Researcher: A tryptophan sits on one strand of this site on CutA1, a divalent ion tolerance protein from Parvibaculaceae, on a surface that also takes in helices and loops. The binder is a nanobody, with residues numbered sequentially along each chain.

The target sequence: MSEDALLFIYTTVGDMDAAERIATALVEPGLAACVNIYPGMRSVYRWQGKVEIDEEVSLFIKVPAALSARAMEEVRRLHPYDVPALLEIPLGRVDGDYLAWAKEQTREQRY

The starting nanobody: QWQLVESGGGLVQAGGSLRLSCTASGFTLSDYNTGWYRQTAGNEREWVAFILPDGSTIYADSVKGRFTISRDNAKNTVYLQMNSLKPEDTAVYYCATEGGGINGKTSWGQGTPVTVSS

Computed backbone of the complex, before any changes:
Amino acid sequence: MSEDALLFIYTTVGDMDAAERIATALVEPGLAACVNIYPGMRSVYRWQGKVEIDEEVSLFIKVPAALSARAMEEVRRLHPYDVPALLEIPLGRVDGDYLAWAKEQTREQRY
Amino acid sequence: QWQLVESGGGLVQAGGSLRLSCTASGFTLSDYNTGWYRQTAGNEREWVAFILPDGSTIYADSVKGRFTISRDNAKNTVYLQMNSLKPEDTAVYYCATEGGGINGKTSWGQGTPVTVSS
């Protein structure tokens, strides 16, 4: 994967307020090109011996590969959870115009 | 039983300063991300500044260099020092704590109004 490639960082939080705080804290300094926020997600997981079902908010954070480690570290720092889901999702082909736009949004951090 | 109580809002002229306080009860404030949101009439709340358990701080671009968040762990209190105030800073300011664990929700104070006159 080229360092100029684009990837997602996937994470989840408890509500829209926290999601928007994290998203804007990444986009404003140019550490992420864009964050897609999806409310209304249901998580099913085992916790303390029980299967739980909760509502959460999903974030897909679009980042050039060169910035992924820094963006991941910043997401972890900003995240309210003790053990957050923090997953890197590599992408295949990305539309050229979209990739160019994403690189422009993150230009200051890559240099 | 978790409670957040703001104080320090009021009317101030542009260029002036105010210091907001938020005192927590029922939990230890320094264990959680805590900070401030603001809401202008007819708009959604927007975050302003947060202080994290490790003491590091983050600011929205609109307030960087003018606002400072700090925490006094002994008083279980977070402060927002607002300098060089502009009419655009007029809002109701809410203290907020982000719950931890695996699905914690944000807890809110009652809000303290700030009016910056031109």

How do they meet?

Modeller: Every structure and binding effect here is predicted; none is measured. The nanobody's framework and CDR2 lie against the target's helices around Asp17, Arg21 and Leu78. In CDR3, binder Glu98 pairs with target Arg21, and the loop continues toward target Tyr45, Trp47 and Tyr81.

Researcher: Is the interaction likely to be reinforced by G100R/I102F?

Modeller: Yes, likely reinforced, and this variant becomes the parent. In CDR3, Gly100 only grazes target Pro80, whereas Arg100 forms a salt bridge with target Asp82. Phe102 keeps isoleucine's contact with target Tyr45 but loses those with Trp47 and Tyr81. The charge pair plausibly helps, though neither substitution is tested alone.

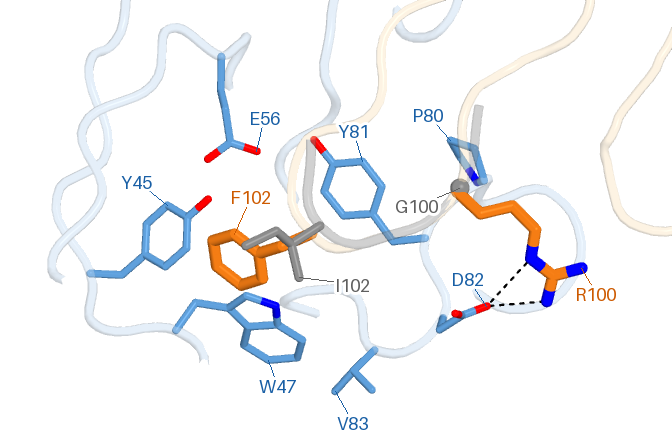
G100R/I102F near target Tyr45, Trp47 and Asp82, with old side chains gray, new ones orange and target residues blue. In every panel, a dashed line is a polar contact in that particular model; the text goes by what most predictions agree on, which may be fewer bonds.

Researcher: Would G101R/N103G be worth keeping?

Modeller: Yes, predicted binding improves greatly, making this the parent. Where Gly101 makes little contact, Arg101 lies against target Trp47 and pairs with Glu52, suiting arginine's long stem and charged tip. Gly103 trades asparagine's contacts with target Asp54 and Glu56 for a backbone hydrogen bond to Tyr81. Binder Arg100 and Phe102 also gain contacts, suggesting the loop settles more closely.

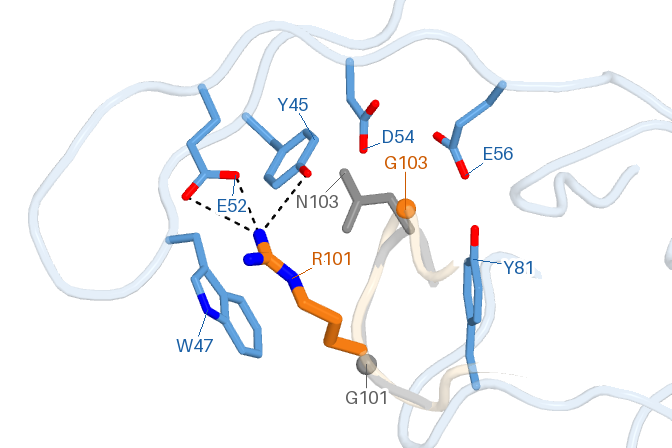
G101R/N103G near target Trp47, Glu52, Asp54 and Tyr81.

Researcher: Is binding gained or reduced with P53R/G99A/F102R?

Modeller: Gained, by prediction, and all three carry forward. In CDR2, Pro53 has no stable contact, while Arg53 reaches target Asp82 and the backbone of Pro80 and Tyr81. Arg102 retains phenylalanine's packing against target Tyr45 and Tyr81 and adds a salt bridge to Glu56. Ala99, like glycine, hardly touches, and binder Lys105 loses a bridge to target Asp54. Matching the acidic surface probably outweighs that loss.

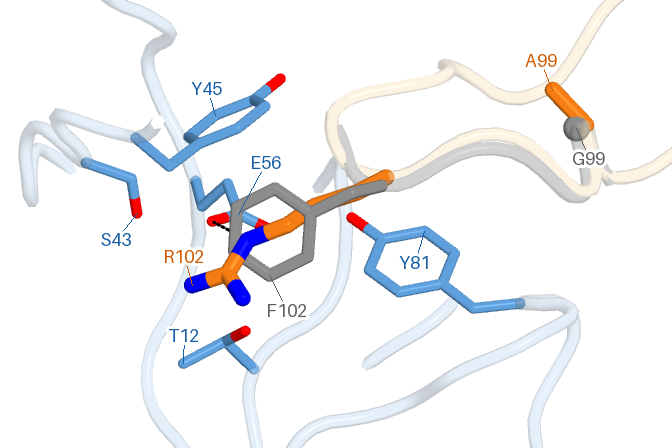
G99A/F102R near target Tyr45, Glu56 and Tyr81.

Researcher: Is binding lost with F50L/S56D/R102I?

Modeller: Yes, predicted binding declines sharply, so the parent stays. In the parent, Phe50 rests on target Arg21, Ser56 hydrogen-bonds to target Arg77, and Arg102 pairs with target Glu56. Isoleucine cannot supply that charge, but the variant has no reliable pose to show which change matters.

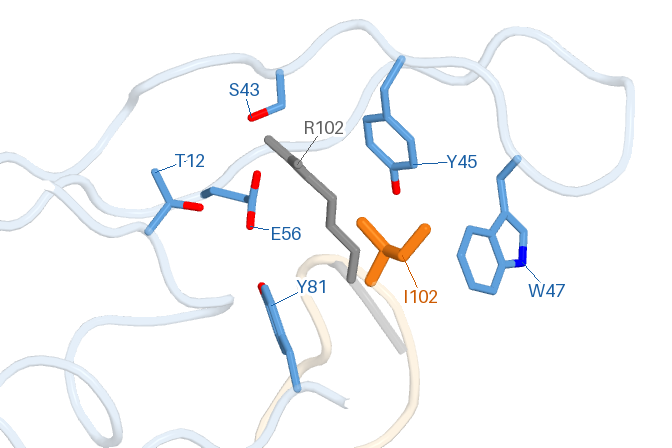
R102I overlaid on the parent's pose, near target Tyr45, Glu56 and Tyr81.

Researcher: If we make E98I/R102S/G103A, do we lose affinity?

Modeller: Yes, computed affinity falls steeply, and the binder's placement becomes uncertain. The substitutions remove the charged partners of target Arg21 and Glu56 and add a methyl group where the loop's backbone meets target Tyr81. Any of these could contribute.

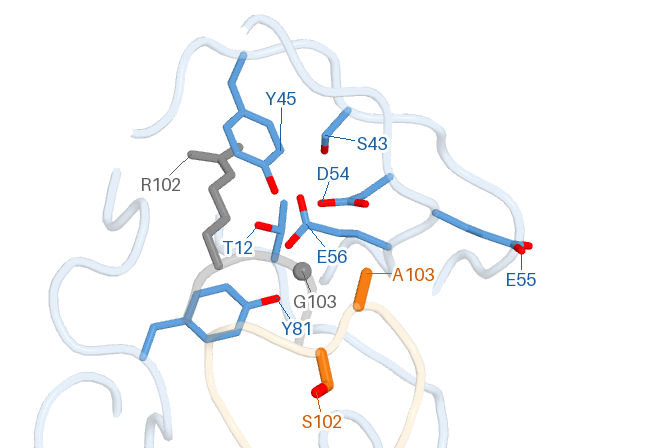
R102S/G103A overlaid on the parent's pose, near target Tyr45, Glu56 and Tyr81.

Researcher: Is E98V/R100A likely to reinforce the interaction?

Modeller: No, it is likely undermined severely, with no dependable pose. Valine cannot replace binder Glu98's salt bridge to target Arg21, nor alanine Arg100's bridge to target Asp82. Their effects cannot be separated here.

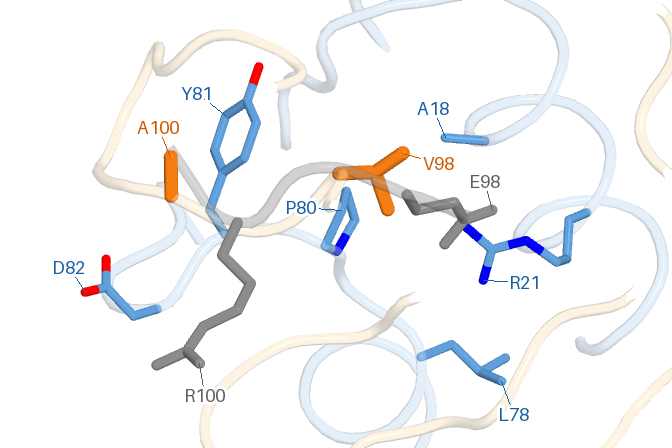
E98V/R100A near target Arg21, Pro80 and Asp82.

Researcher: Would R100T/R101F be worth adopting?

Modeller: Not especially; predicted binding barely changes, and the parent stays. Thr100 keeps the backbone hydrogen bond to target Asp82 without the salt bridge. Phe101 gives up target Glu52 and only brushes Tyr81, while binder Arg102 loses its bridge to target Glu56. These charge pairs seem dispensable in this combination, and the contacts don't explain what compensates.

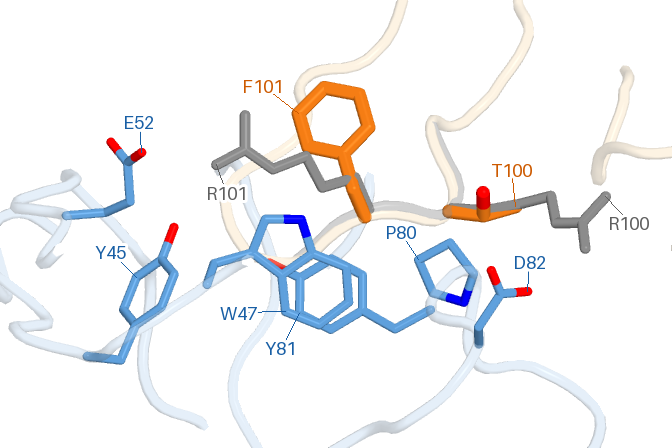
R100T/R101F near target Glu52, Tyr81 and Asp82.

Researcher: Does N33W/E98N gain or reduce binding?

Modeller: It greatly reduces modelled binding, leaving no trustworthy pose. The parent's Asn33, in CDR1, hydrogen-bonds to the backbone of target Leu78, where tryptophan may not fit. Asn98 also lacks the negative charge that complements target Arg21.

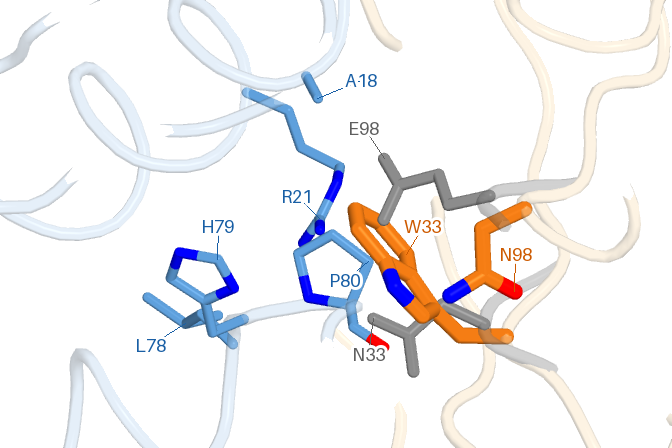
N33W/E98N overlaid on the parent's pose, near target Arg21, Leu78 and Pro80.

Researcher: Is binding lost with N33E/D54W/K105Q?

Modeller: Yes, predicted binding declines heavily, and the new contacts are unresolved. Glutamate cannot donate Asn33's hydrogen bond to target Leu78. Glutamine removes the charged tip of Lys105, which bonds to the backbone of target Gly14 and Glu55. Tryptophan adds bulk where binder Asp54 merely skims target Arg77.

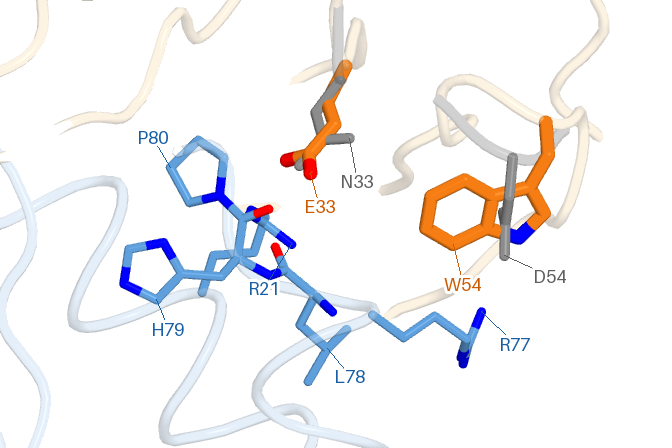
N33E/D54W overlaid on the parent's pose, near target Arg77 and Leu78.

Researcher: If we make R101W/T106S, do we lose affinity?

Modeller: Yes, expected affinity falls a long way. Trp101 loses the bridge to target Glu52, and Ser106 drops threonine's hydrogen bonds to target Asp15. Framework hydrogen bonds to target Asp17 and Thr24 also vanish, despite new contacts elsewhere. Since the Phe101 variant tolerates losing that bridge, tryptophan's size or the change at 106 is the likelier cause.

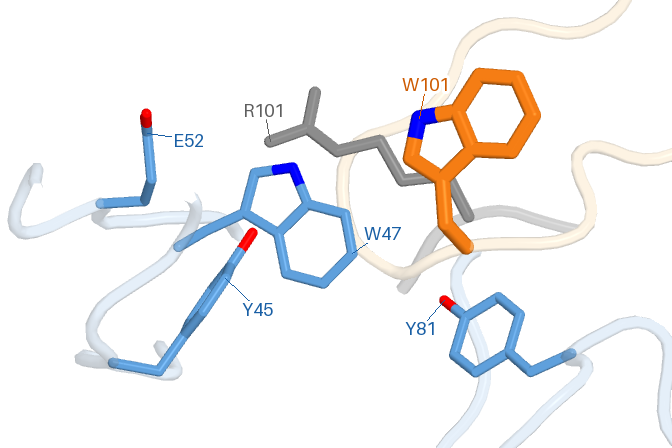
R101W near target Trp47, Glu52 and Tyr81.

Researcher: Is the interaction likely to be reinforced by N33L/R100M/R102T?

Modeller: No, likely undermined badly, with no convincing placement. Leucine's side chain cannot hydrogen-bond to target Leu78, and methionine and threonine remove the charges facing target Asp82 and Glu56. Threonine may also be too short to reproduce Arg102's packing against the target's tyrosines.

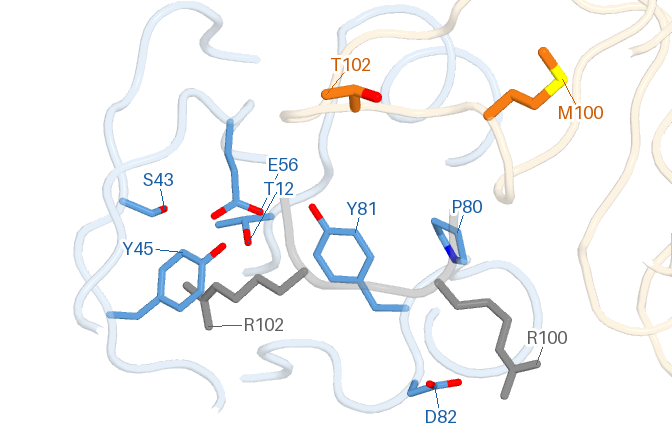
R100M/R102T overlaid on the parent's pose, near target Tyr45, Glu56 and Asp82.

Researcher: Would E98D/R100G be worth keeping?

Modeller: No, predicted binding declines. The shorter Asp98 still pairs with target Arg21 and touches Pro80. Gly100 keeps only the backbone bond to target Asp82, and binder Arg53 loses its bridge to that residue too. Leaving Asp82 without either charged partner may cost more than new contacts with target His79 and Arg77 return.

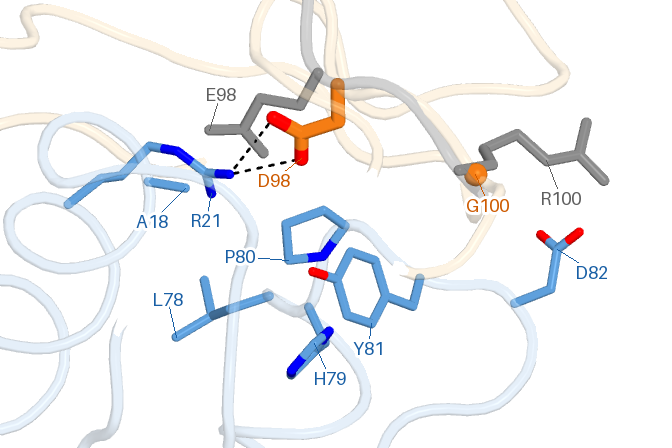
E98D/R100G near target Arg21, Pro80 and Asp82.

Researcher: Is binding gained or reduced with N33Y/G103R?

Modeller: Much reduced in the prediction, and no pose is reliable. Large side chains replace small residues that hydrogen-bond to target Leu78 and Tyr81 respectively. Crowding is a reasonable inference at either position.

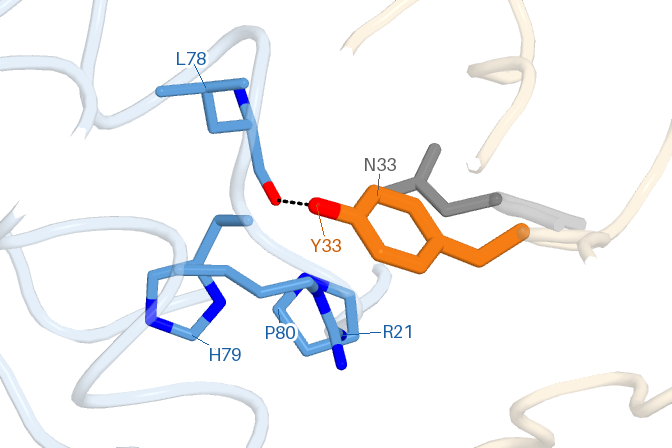
N33Y near target Leu78, His79 and Pro80.

Researcher: Is binding lost with F50W/R100K/G104L?

Modeller: Yes, computed binding drops sharply. Trp50 still rests on target Arg21, and Lys100 contacts target Asp82 but forms no salt bridge. Leu104 loses glycine's glancing contacts, while its neighbours Gly103 and Lys105 lose a hydrogen bond to target Tyr81 and packing on Gly14. That suggests a distorted loop, though a framework bond to target Glu28 also goes.

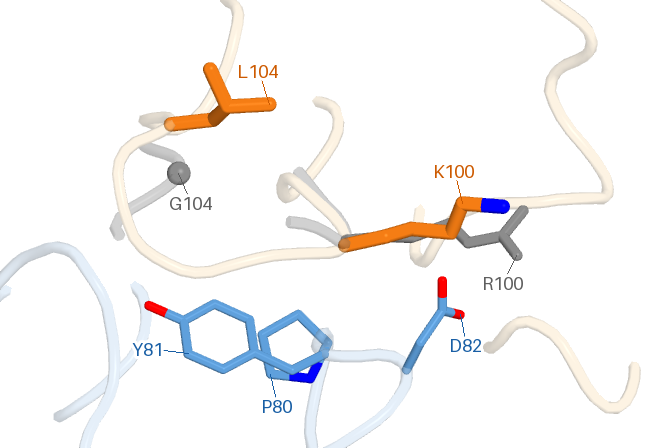
R100K/G104L near target Pro80, Tyr81 and Asp82.

Researcher: If we make R53F/K105S, do we lose affinity?

Modeller: Yes, predicted affinity falls greatly. Neither new residue holds a contact, so binder Arg53's links to target Pro80, Tyr81 and Asp82 disappear, along with Lys105's to target Gly14 and Glu55. Both positions appear to need long hydrogen-bond donors, though their shares of the loss are unknown.

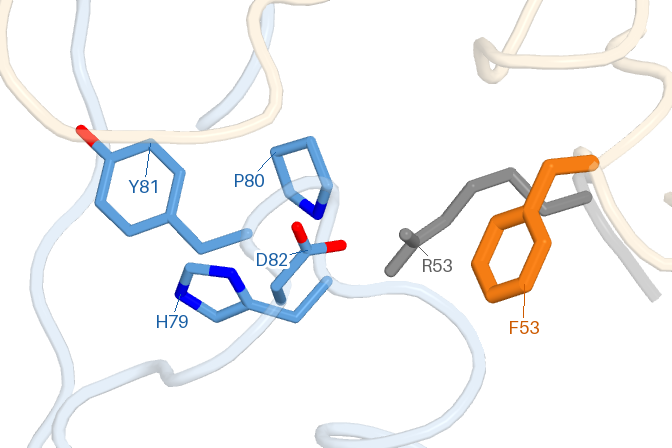
R53F near target Pro80, Tyr81 and Asp82.

Researcher: Is N33D/R100G/R101G likely to reinforce the interaction?

Modeller: No, it is likely much weaker, and its pose is uncertain. Aspartate lacks Asn33's donor for target Leu78. The glycines remove the charges facing target Asp82 and Glu52, and may leave CDR3 too flexible.

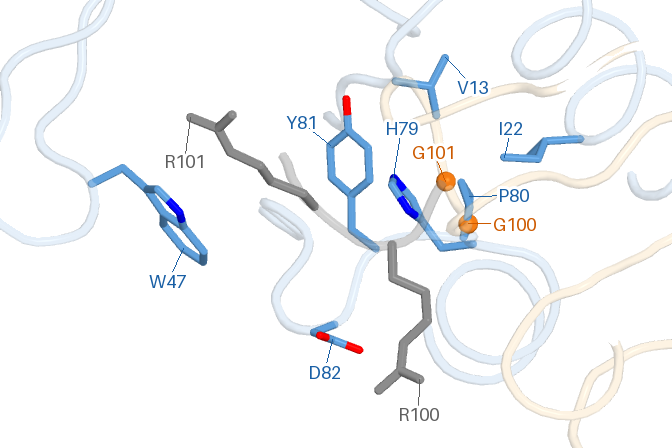
R100G/R101G overlaid on the parent's pose, near target Trp47, Tyr81 and Asp82.

Researcher: Would R100M/K105N be worth adopting?

Modeller: No, modelled binding declines steeply. Met100 keeps the backbone bond and packing at target Asp82, without the salt bridge. Asn105 loses lysine's hold on target Gly14 and Glu55, and framework bonds to target Asp17 and Thr24 disappear despite new salt bridges elsewhere. Because the variant with uncharged Thr100 holds up, losing Lys105 is the stronger suspect.

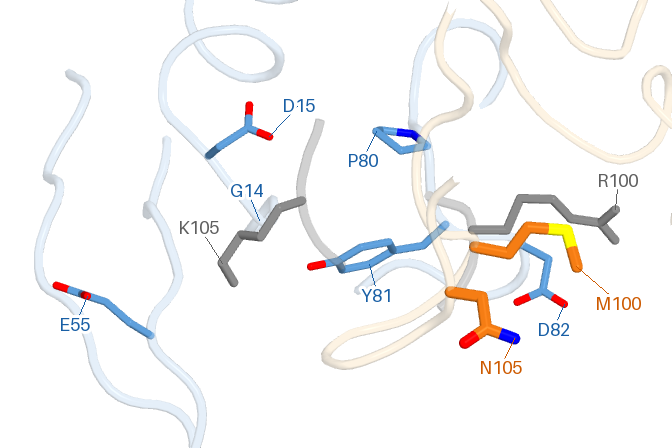
R100M/K105N near target Gly14, Glu55 and Asp82.

Researcher: Which design comes out best overall?

Modeller: The parent carrying P53R/G99A/G100R/G101R/I102R/N103G. It is predicted to bind far better than the start, with a confidently modelled interface.

Its sequence: QWQLVESGGGLVQAGGSLRLSCTASGFTLSDYNTGWYRQTAGNEREWVAFILRDGSTIYADSVKGRFTISRDNAKNTVYLQMNSLKPEDTAVYYCATEARRRGGKTSWGQGTPVTVSS

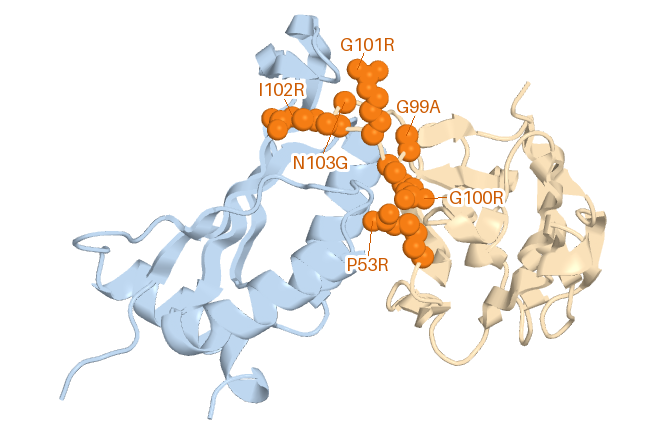
The whole final complex, with the target pale blue, the binder pale orange and side chains that differ from the start as orange spheres.

Researcher: What does this target want from a binder?

Modeller: The predictions favor long, positive side chains facing its acidic strands and loops: binder Arg53 and Arg100 at target Asp82, Arg101 at target Glu52, and Arg102 at target Glu56, Tyr45 and Tyr81. Not every bridge is required, since threonine at 100 with phenylalanine at 101 does about as well. Opposite target Arg21 the preference reverses, favoring an acid at binder position 98.

They also favor hydrogen bonds to the target's backbone from a compact Asn33 and a long Lys105, along with Thr106 at target Asp15 and glycines at binder positions 103 and 104. Binder Tyr37, Trp47 and Phe50 supply aromatic packing against the helices.

They disfavor neutralizing position 98, shortening 102 or 105, and adding bulk at 33, 103 or 104. Every variant combines substitutions, so each of these single-position preferences remains an inference.